# Substitutions in a minibinder against a HicB family antitoxin

The target was a HicB family antitoxin from a type II toxin-antitoxin system of Negativicoccus succinicivorans, possibly a single domain of the protein. The site combined several strands with neighbouring helices and a loop, presenting both hydrophobic and charged side chains to an 87-residue minibinder.

Target sequence: MNKRYPAIFTKEGSGKYAVSFPDLDGCYTCGNSPNEAMENAAEASGLFLVSALEDGETVPEPSKLEDITCDENEIVAYVVADINDTQDLRNKT

Starting binder sequence: SLVVYFIRLKKGMSKEDILLPLAAALNAFKNASEESAKKFREVYEAIEESGDDNLADEVAELIKKKFGKNVEVEVTEDHIDFTFRID

The two are predicted to dock like this:
Amino acid sequence: MNKRYPAIFTKEGSGKYAVSFPDLDGCYTCGNSPNEAMENAAEASGLFLVSALEDGETVPEPSKLEDITCDENEIVAYVVADINDTQDLRNKT
Amino acid sequence: SLVVYFIRLKKGMSKEDILLPLAAALNAFKNASEESAKKFREVYEAIEESGDDNLADEVAELIKKKFGKNVEVEVTEDHIDFTFRID
């Protein structure tokens, strides 16, 4: 099952992107290009969700992208968290 | 089943910044709809090679052409919103 969360991509002075997730407290990553930042964000959010599920928690409810406010140097886009390959302990619901 | 996806582009975004939401859409659809992922990839590649100054408008034009009735485009003062509804 693929869940998607809005992520905030902040362009740094080096031209790199820092990534944070309003709904996933403590989930951060970065990338040196748009494609790399997106791939790393999918991986980081996937790992965050797997850890939550392994602890017996439910995944957070995603915010809507259109409700996220951001600064001028910030870009908001949906990231699909990749947890399918790591769901060996998958819970049936 | 219906796949719904939303993209927001700020007017005046640089090429590097505009490519990020396009990469996100490509990633979102690669496992859900190969046809839609191909369309986003074609838009991404066209913008990557473009020399135009009005990149957000160019994205909107390309997306309307490739997605037709499967996308609604809303233009405001500060941004362009795309709402995709793909079967």

All structures and binding effects described here were computed, not measured. Each variant was made from and compared with the parent sequence, meaning the best design up to that point.

## A24K

Introduced into the starting design, A24K produced a large loss in predicted binding. Ala24, on the binder's first helix, had rested against target Met38, whereas the lysine variant could not be placed reliably on the target. A long, charged side chain probably did not fit where a methyl group had sat.

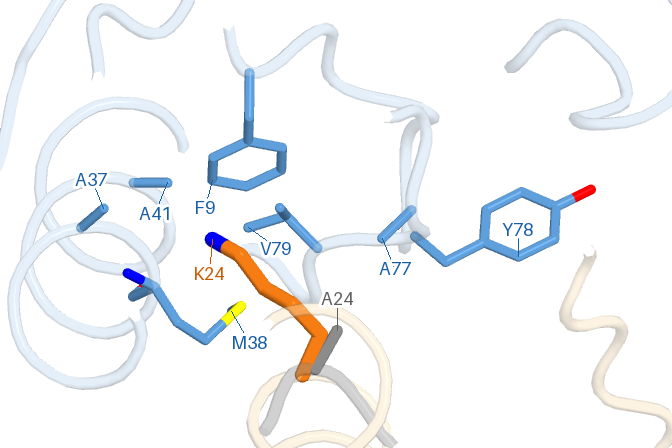
A24K laid onto the parent's pose near target Met38, Ala77 and Tyr78, with the old side chain gray, the new one orange and target residues blue. In every panel, a dashed line is a polar contact in that particular model; the text follows the consensus of the predictions, so the two can differ.

## L20I

With L20I, the binder was predicted to grip the target about as well as before. On the first helix, either isomer contacted target Phe9, Tyr17, Pro34 and Ile75, suggesting that this hydrophobic patch tolerated a change in branching. Leucine was retained.

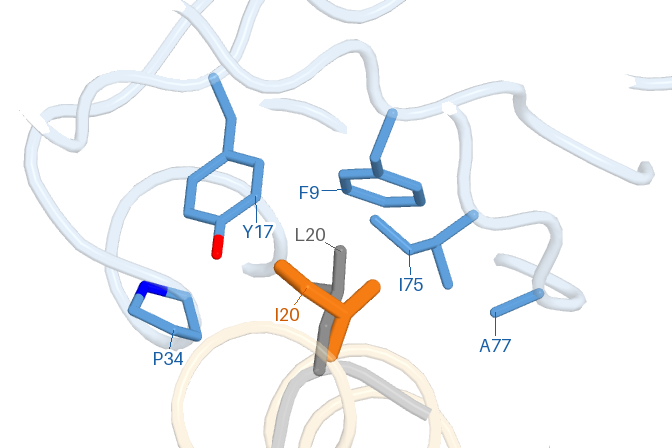
L20I among target Phe9, Tyr17, Pro34 and Ile75.

## D17Y

The binder bearing D17Y underperformed the parent sequence in the predictions. Asp17, on the first helix, had formed a salt bridge with target Lys11 and a hydrogen bond with target Tyr17. Tyrosine kept the contact with target Ile75 but traded both polar interactions for packing against target Asn73 and a hydrogen bond to its backbone, apparently a poor exchange. Binder Met13 and Glu16 also lost contacts.

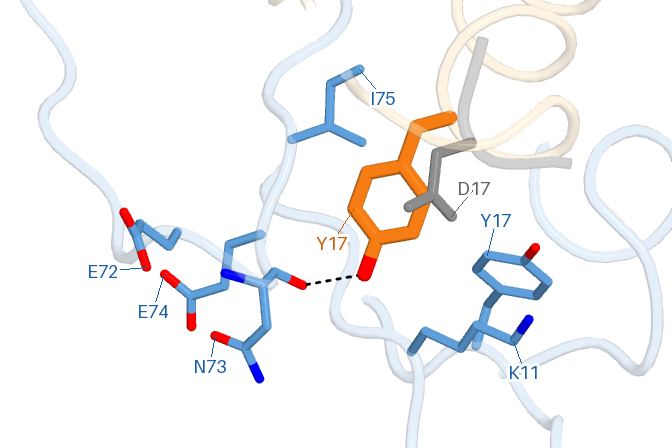
D17Y with target Lys11, Tyr17, Asn73 and Ile75.

## D17E/L20M

Given D17E/L20M, the binder was expected to bind far worse. No dependable binding arrangement emerged. Longer side chains may have disturbed the polar contacts of binder Asp17, the hydrophobic contacts of binder Leu20, or both; this variant could not separate the effects.

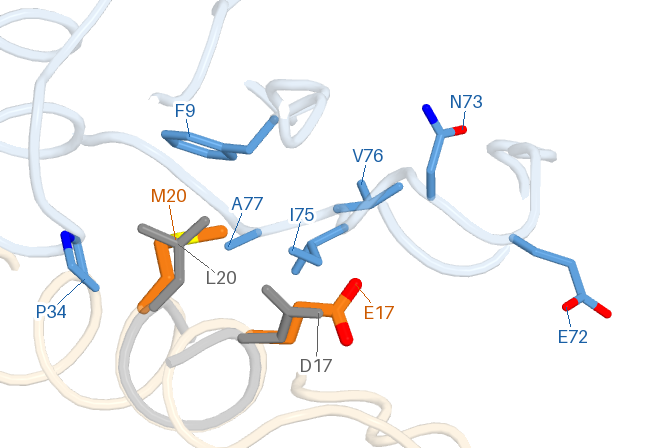
D17E/L20M laid onto the parent's pose near target Phe9, Pro34, Asn73 and Ile75.

## M13W

M13W produced a loss in predicted binding. Tryptophan in this binder loop lay against target Ile75, as methionine had. Elsewhere, however, binder Phe6 lost target Leu65, binder Lys10 lost its hydrogen bond to the target Asp71 backbone, and binder Glu16 lost its salt bridge to target Lys11. Accommodating the bulky ring may have shifted the binder.

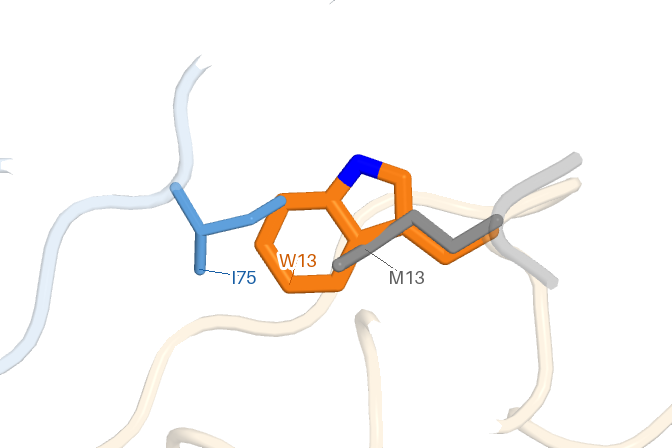
M13W beside target Ile75.

## E16I

With E16I, the modelled binder gripped the target better. Position 16, on the first helix, gave up its salt bridge to target Lys11 and packed against target Gly15 and Pro34, keeping its backbone hydrogen bond to target Tyr17. Binder Asp17, already paired with Lys11, now also packed against it. Covering nonpolar surface was apparently worth more than offering that lysine a second carboxylate. E16I was carried forward.

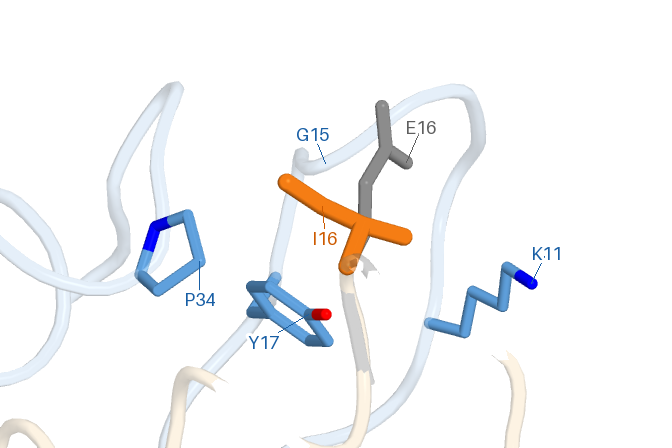
E16I with target Lys11, Gly15, Tyr17 and Pro34.

## A23L/A28Q

The binder bearing A23L/A28Q was predicted to outperform the parent sequence. Both alanines, on the first helix, had only grazed the target. Leu23 now reached target Pro34 and Asn35, while Gln28 formed a hydrogen bond with target Arg4.

These gains seemed to outweigh the contacts lost between binder Arg8 and target Glu66, binder Ile16 and target Tyr17, and binder Asn27 and target Met38. Both substitutions entered the parent sequence, although this variant could not apportion the credit.

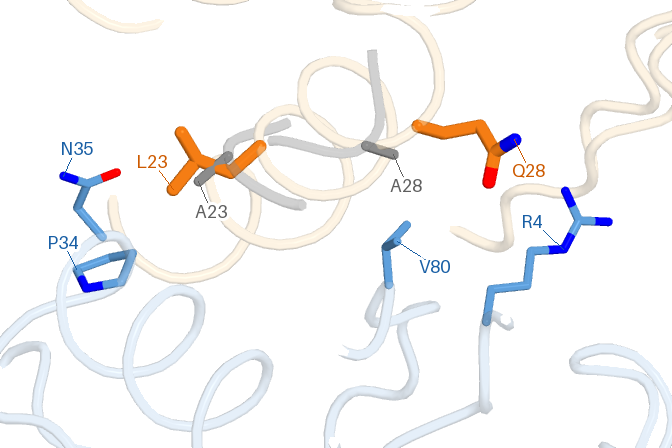
A23L/A28Q with target Arg4, Pro34, Asn35 and Val80.

## F6K

Given F6K, the binder was expected to bind far worse. Phe6, on its first strand, had lain against target Leu65 and Glu66. Lysine stayed against Glu66 and formed a salt bridge with it, but lost Leu65. An ion pair competing with water was probably no replacement for the ring's hydrophobic packing.

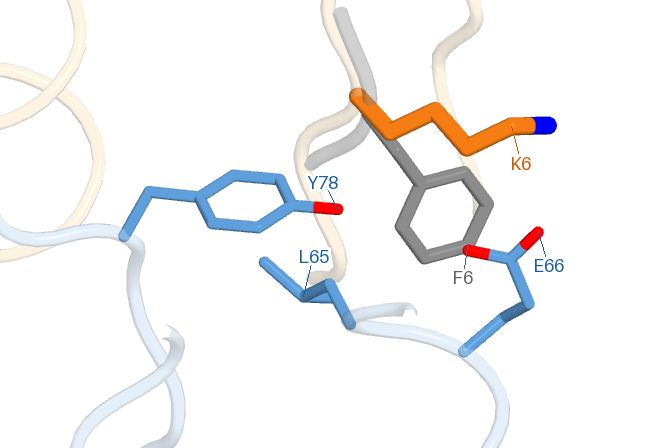
F6K with target Leu65, Glu66 and Tyr78.

## N31E

Introduced into the parent sequence, N31E produced no net change in predicted binding. Asn31, on the binder's first helix, had no persistent target contact, and glutamate merely brushed target Asn2, consistent with a peripheral position. The substitution was not kept.

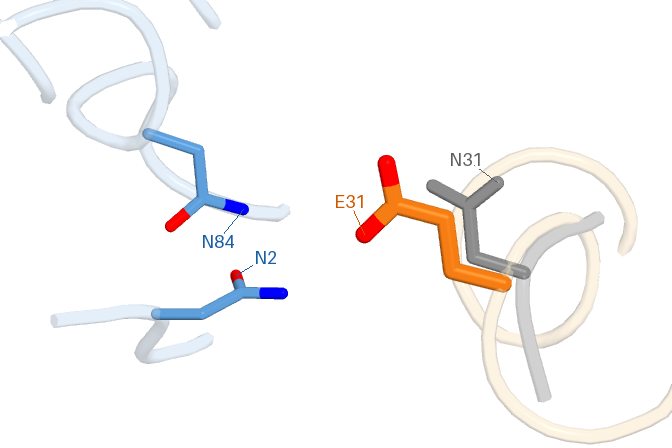
N31E near target Asn2 and Asn84.

## D17E

With D17E alone, the binder's predicted grip was far worse. Glutamate still touched target Ile75 but lost the salt bridge and packing with target Lys11 and the hydrogen bond to target Tyr17. Binder Leu23 also came off target Pro34. Since the charge was unchanged, the extra methylene probably put the carboxylate in the wrong place for its partners.

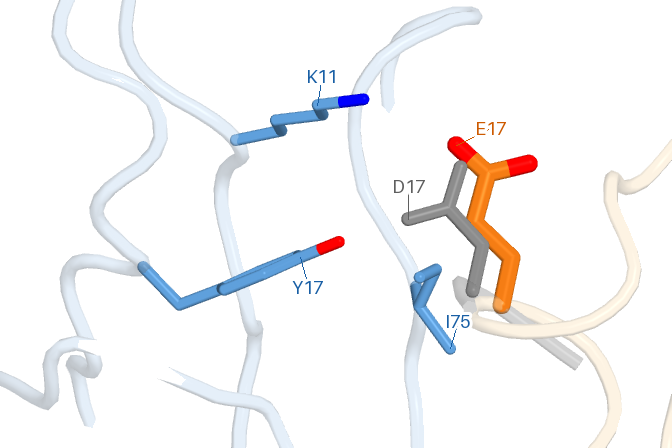
D17E with target Lys11, Tyr17 and Ile75.

## A24L/Q28L

The binder bearing A24L/Q28L fell far short of the parent sequence in the predictions. Its Ala24 had lightly touched target Met38, Ala77 and Tyr78, and its Gln28 had hydrogen-bonded to target Arg4. The variant docked differently, with Leu24 against target Glu12 and Cys30 and Leu28 against target Tyr28. Crowding at position 24, loss of the hydrogen bond, or both could have displaced it.

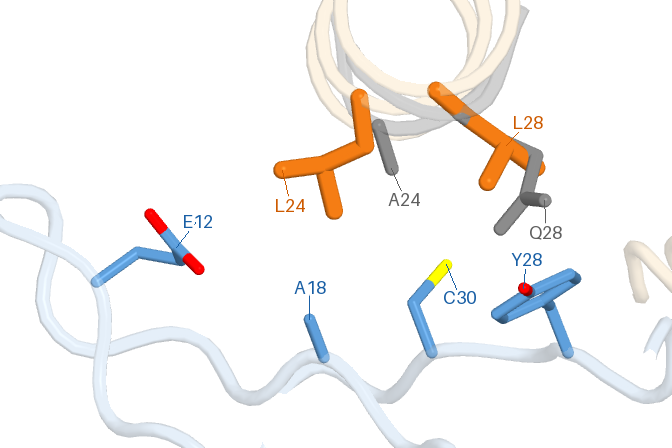
A24L/Q28L with the parent laid onto the variant's pose, near target Glu12, Ala18, Tyr28 and Cys30.

## L23Q

Given L23Q, the binder was expected to bind worse. Leucine had covered target Pro34 and Asn35, whereas glutamine only skimmed Asn35. This suggested that binder Leu23 contributed in its own right, its nonpolar side chain suiting the proline ring better than an amide did.

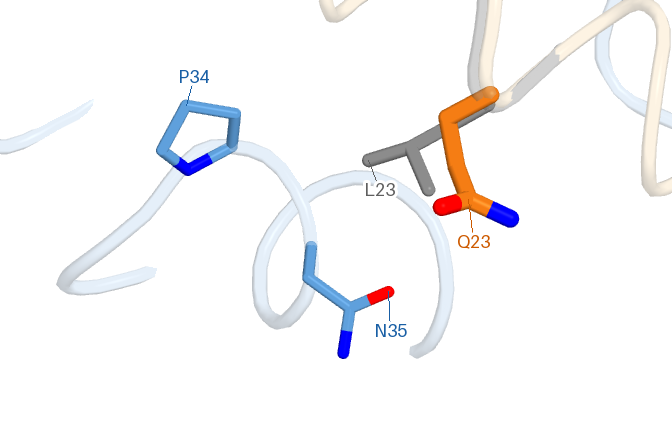
L23Q beside target Pro34 and Asn35.

## A24L

On its own, A24L produced a large loss in computed binding. The binder again docked differently, with position 24 leaving target Met38, Ala77 and Tyr78 for target Ala18 and Cys30. This substitution was therefore enough to move it even with binder Gln28 present. Alanine's light contacts probably marked a tight space with little room to fill.

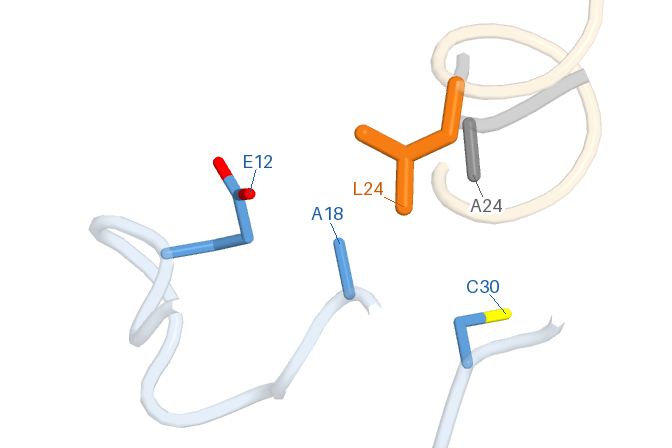
A24L with the parent laid onto the variant's pose, near target Glu12, Ala18 and Cys30.

## L20F

With L20F, the modelled binder gripped the target worse. Phenylalanine met target Phe9, Tyr17, Pro34 and Ile75 just as leucine had, so the contacts alone did not explain the loss. Since isoleucine had been tolerated, the patch may have preferred a medium-sized aliphatic group to a larger, rigid ring.

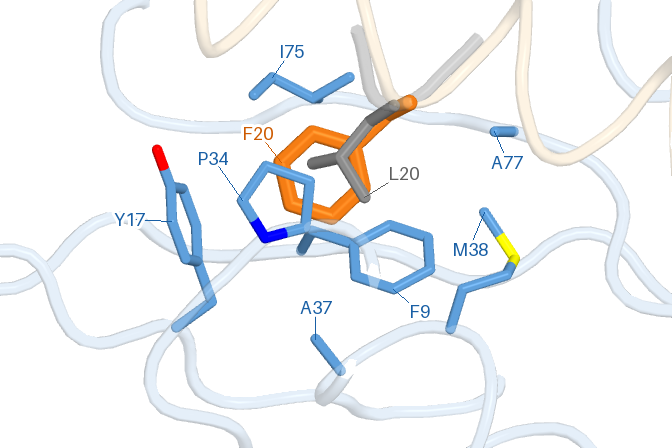
L20F among target Phe9, Tyr17, Pro34, Met38 and Ile75.

## A24K in the updated parent sequence

The binder bearing A24K again badly underperformed its parent in the predictions. Alanine's light contact with target Met38, Ala77 and Tyr78 gave way to a complex that could not be modelled with confidence. As both lysine and leucine had fared poorly here, size seemed a likelier common cause than charge.

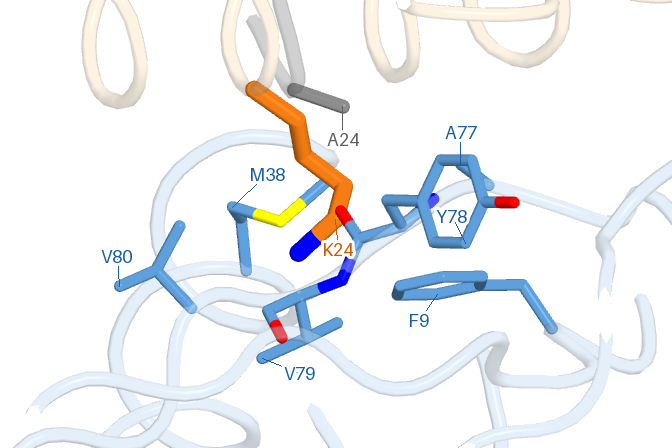
A24K laid onto the parent's pose near target Phe9, Met38, Ala77 and Tyr78.

## I7M

Given I7M, the binder was expected to bind better. Neither residue at this first-strand position made a lasting target contact, but binder Gln28 now packed against target Arg4 in addition to hydrogen-bonding with it. Methionine may have adjusted the binder's internal packing, though the contacts did not establish a mechanism. I7M was carried forward.

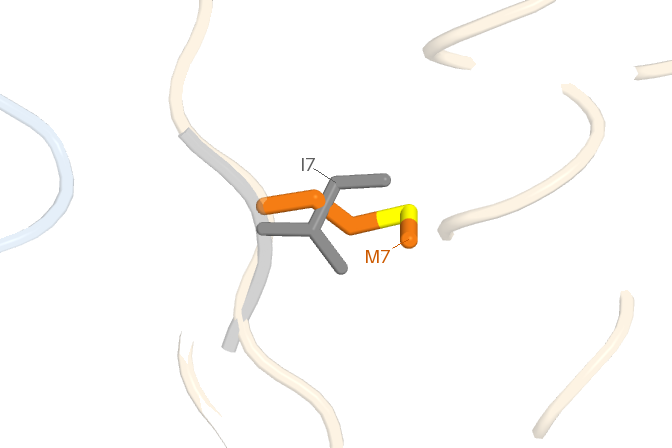
I7M, with no target residue close enough to be drawn.

## Y5L

Introduced into the parent sequence, Y5L produced a loss in predicted binding. Tyr5, on the binder's first strand, had packed against target Arg4 and Tyr78, while leucine scarcely reached Arg4. Binder Phe6 and Gln28 picked up contacts with Tyr78, but these apparently could not replace a broad aromatic face.

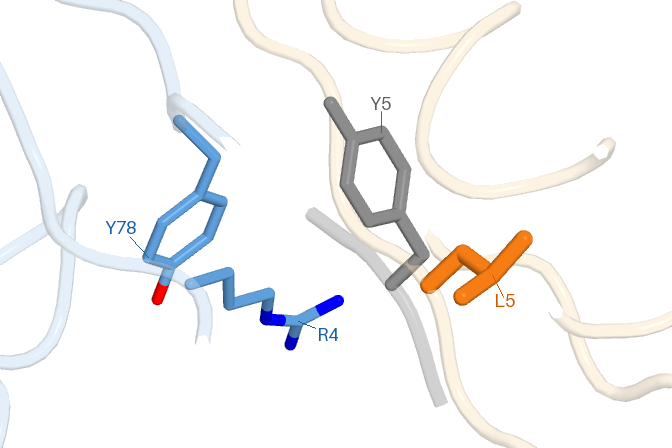
Y5L with target Arg4 and Tyr78.

## K69D

With K69D, the predicted grip was about the same. Neither side chain in this binder loop engaged the target consistently, which probably explained why reversing the charge mattered so little. Lysine was retained.

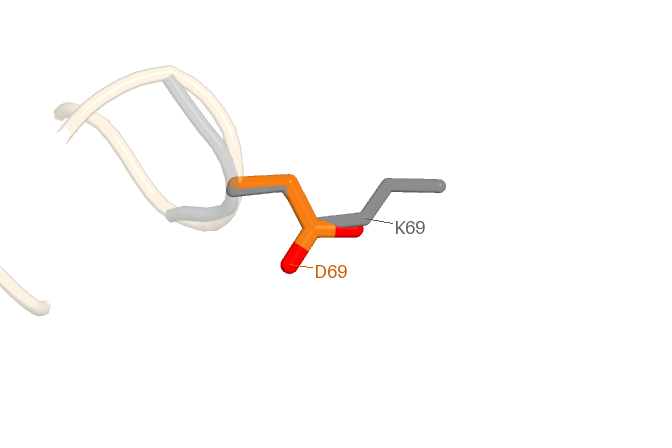
K69D, with no target residue close enough to be drawn.

## L55Y

The binder bearing L55Y performed like the parent sequence in the predictions. This position on its third helix had no sustained target contact before or after, and the substitution was not kept.

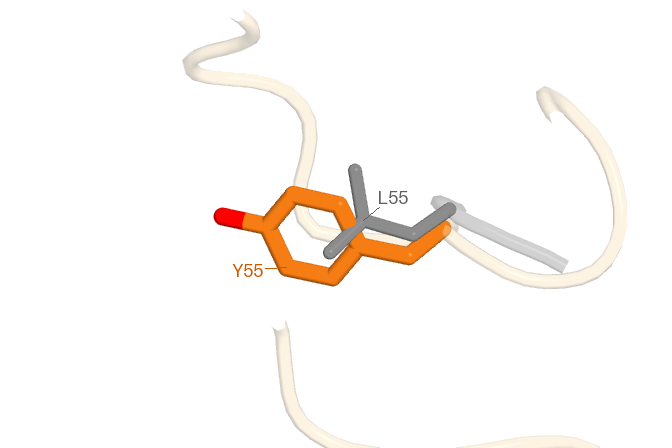
L55Y, with no target residue close enough to be drawn.

## E16I/A23L/A28Q/I7M and the target's preferences

The best design carried E16I/A23L/A28Q/I7M. It was predicted to bind far better than the starting design, with a confidently modelled interface.

Final binder sequence: SLVVYFMRLKKGMSKIDILLPLLAALNQFKNASEESAKKFREVYEAIEESGDDNLADEVAELIKKKFGKNVEVEVTEDHIDFTFRID

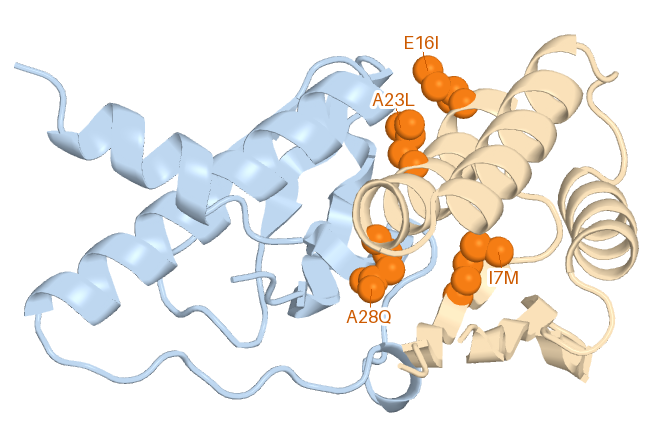
The final complex, with the target pale blue, the binder pale orange and the side chains changed by E16I/A23L/A28Q/I7M as orange spheres.

The predictions favored an aliphatic helix face, with binder Ile16, Leu19 and Leu23 around target Pro34, and leucine or isoleucine at position 20 against target Phe9, Tyr17, Pro34 and Ile75. Beside this patch they favored aspartate at binder position 17, to engage target Lys11 and Tyr17, and a small alanine at position 24.

On the binder's first strand they favored aromatic rings, Tyr5 against target Arg4 and Tyr78 and Phe6 against target Leu65 and Glu66, with Met7 apparently helping indirectly. Binder Met13 covered target Ile75, and binder Gln28 engaged target Arg4, though its contribution was never isolated. Hydrogen bonds from the binder's Val4 backbone to target Arg4, and from binder Lys10 to the backbones of target Asp71 and Glu74, persisted, but neither position was varied.

The predictions argued against extra bulk at binder positions 13, 20 and especially 24, against lengthening Asp17, and against trading hydrophobic packing for polar groups at positions 6 and 23. The substitutions tried at positions 31, 55 and 69 made little difference to predicted binding.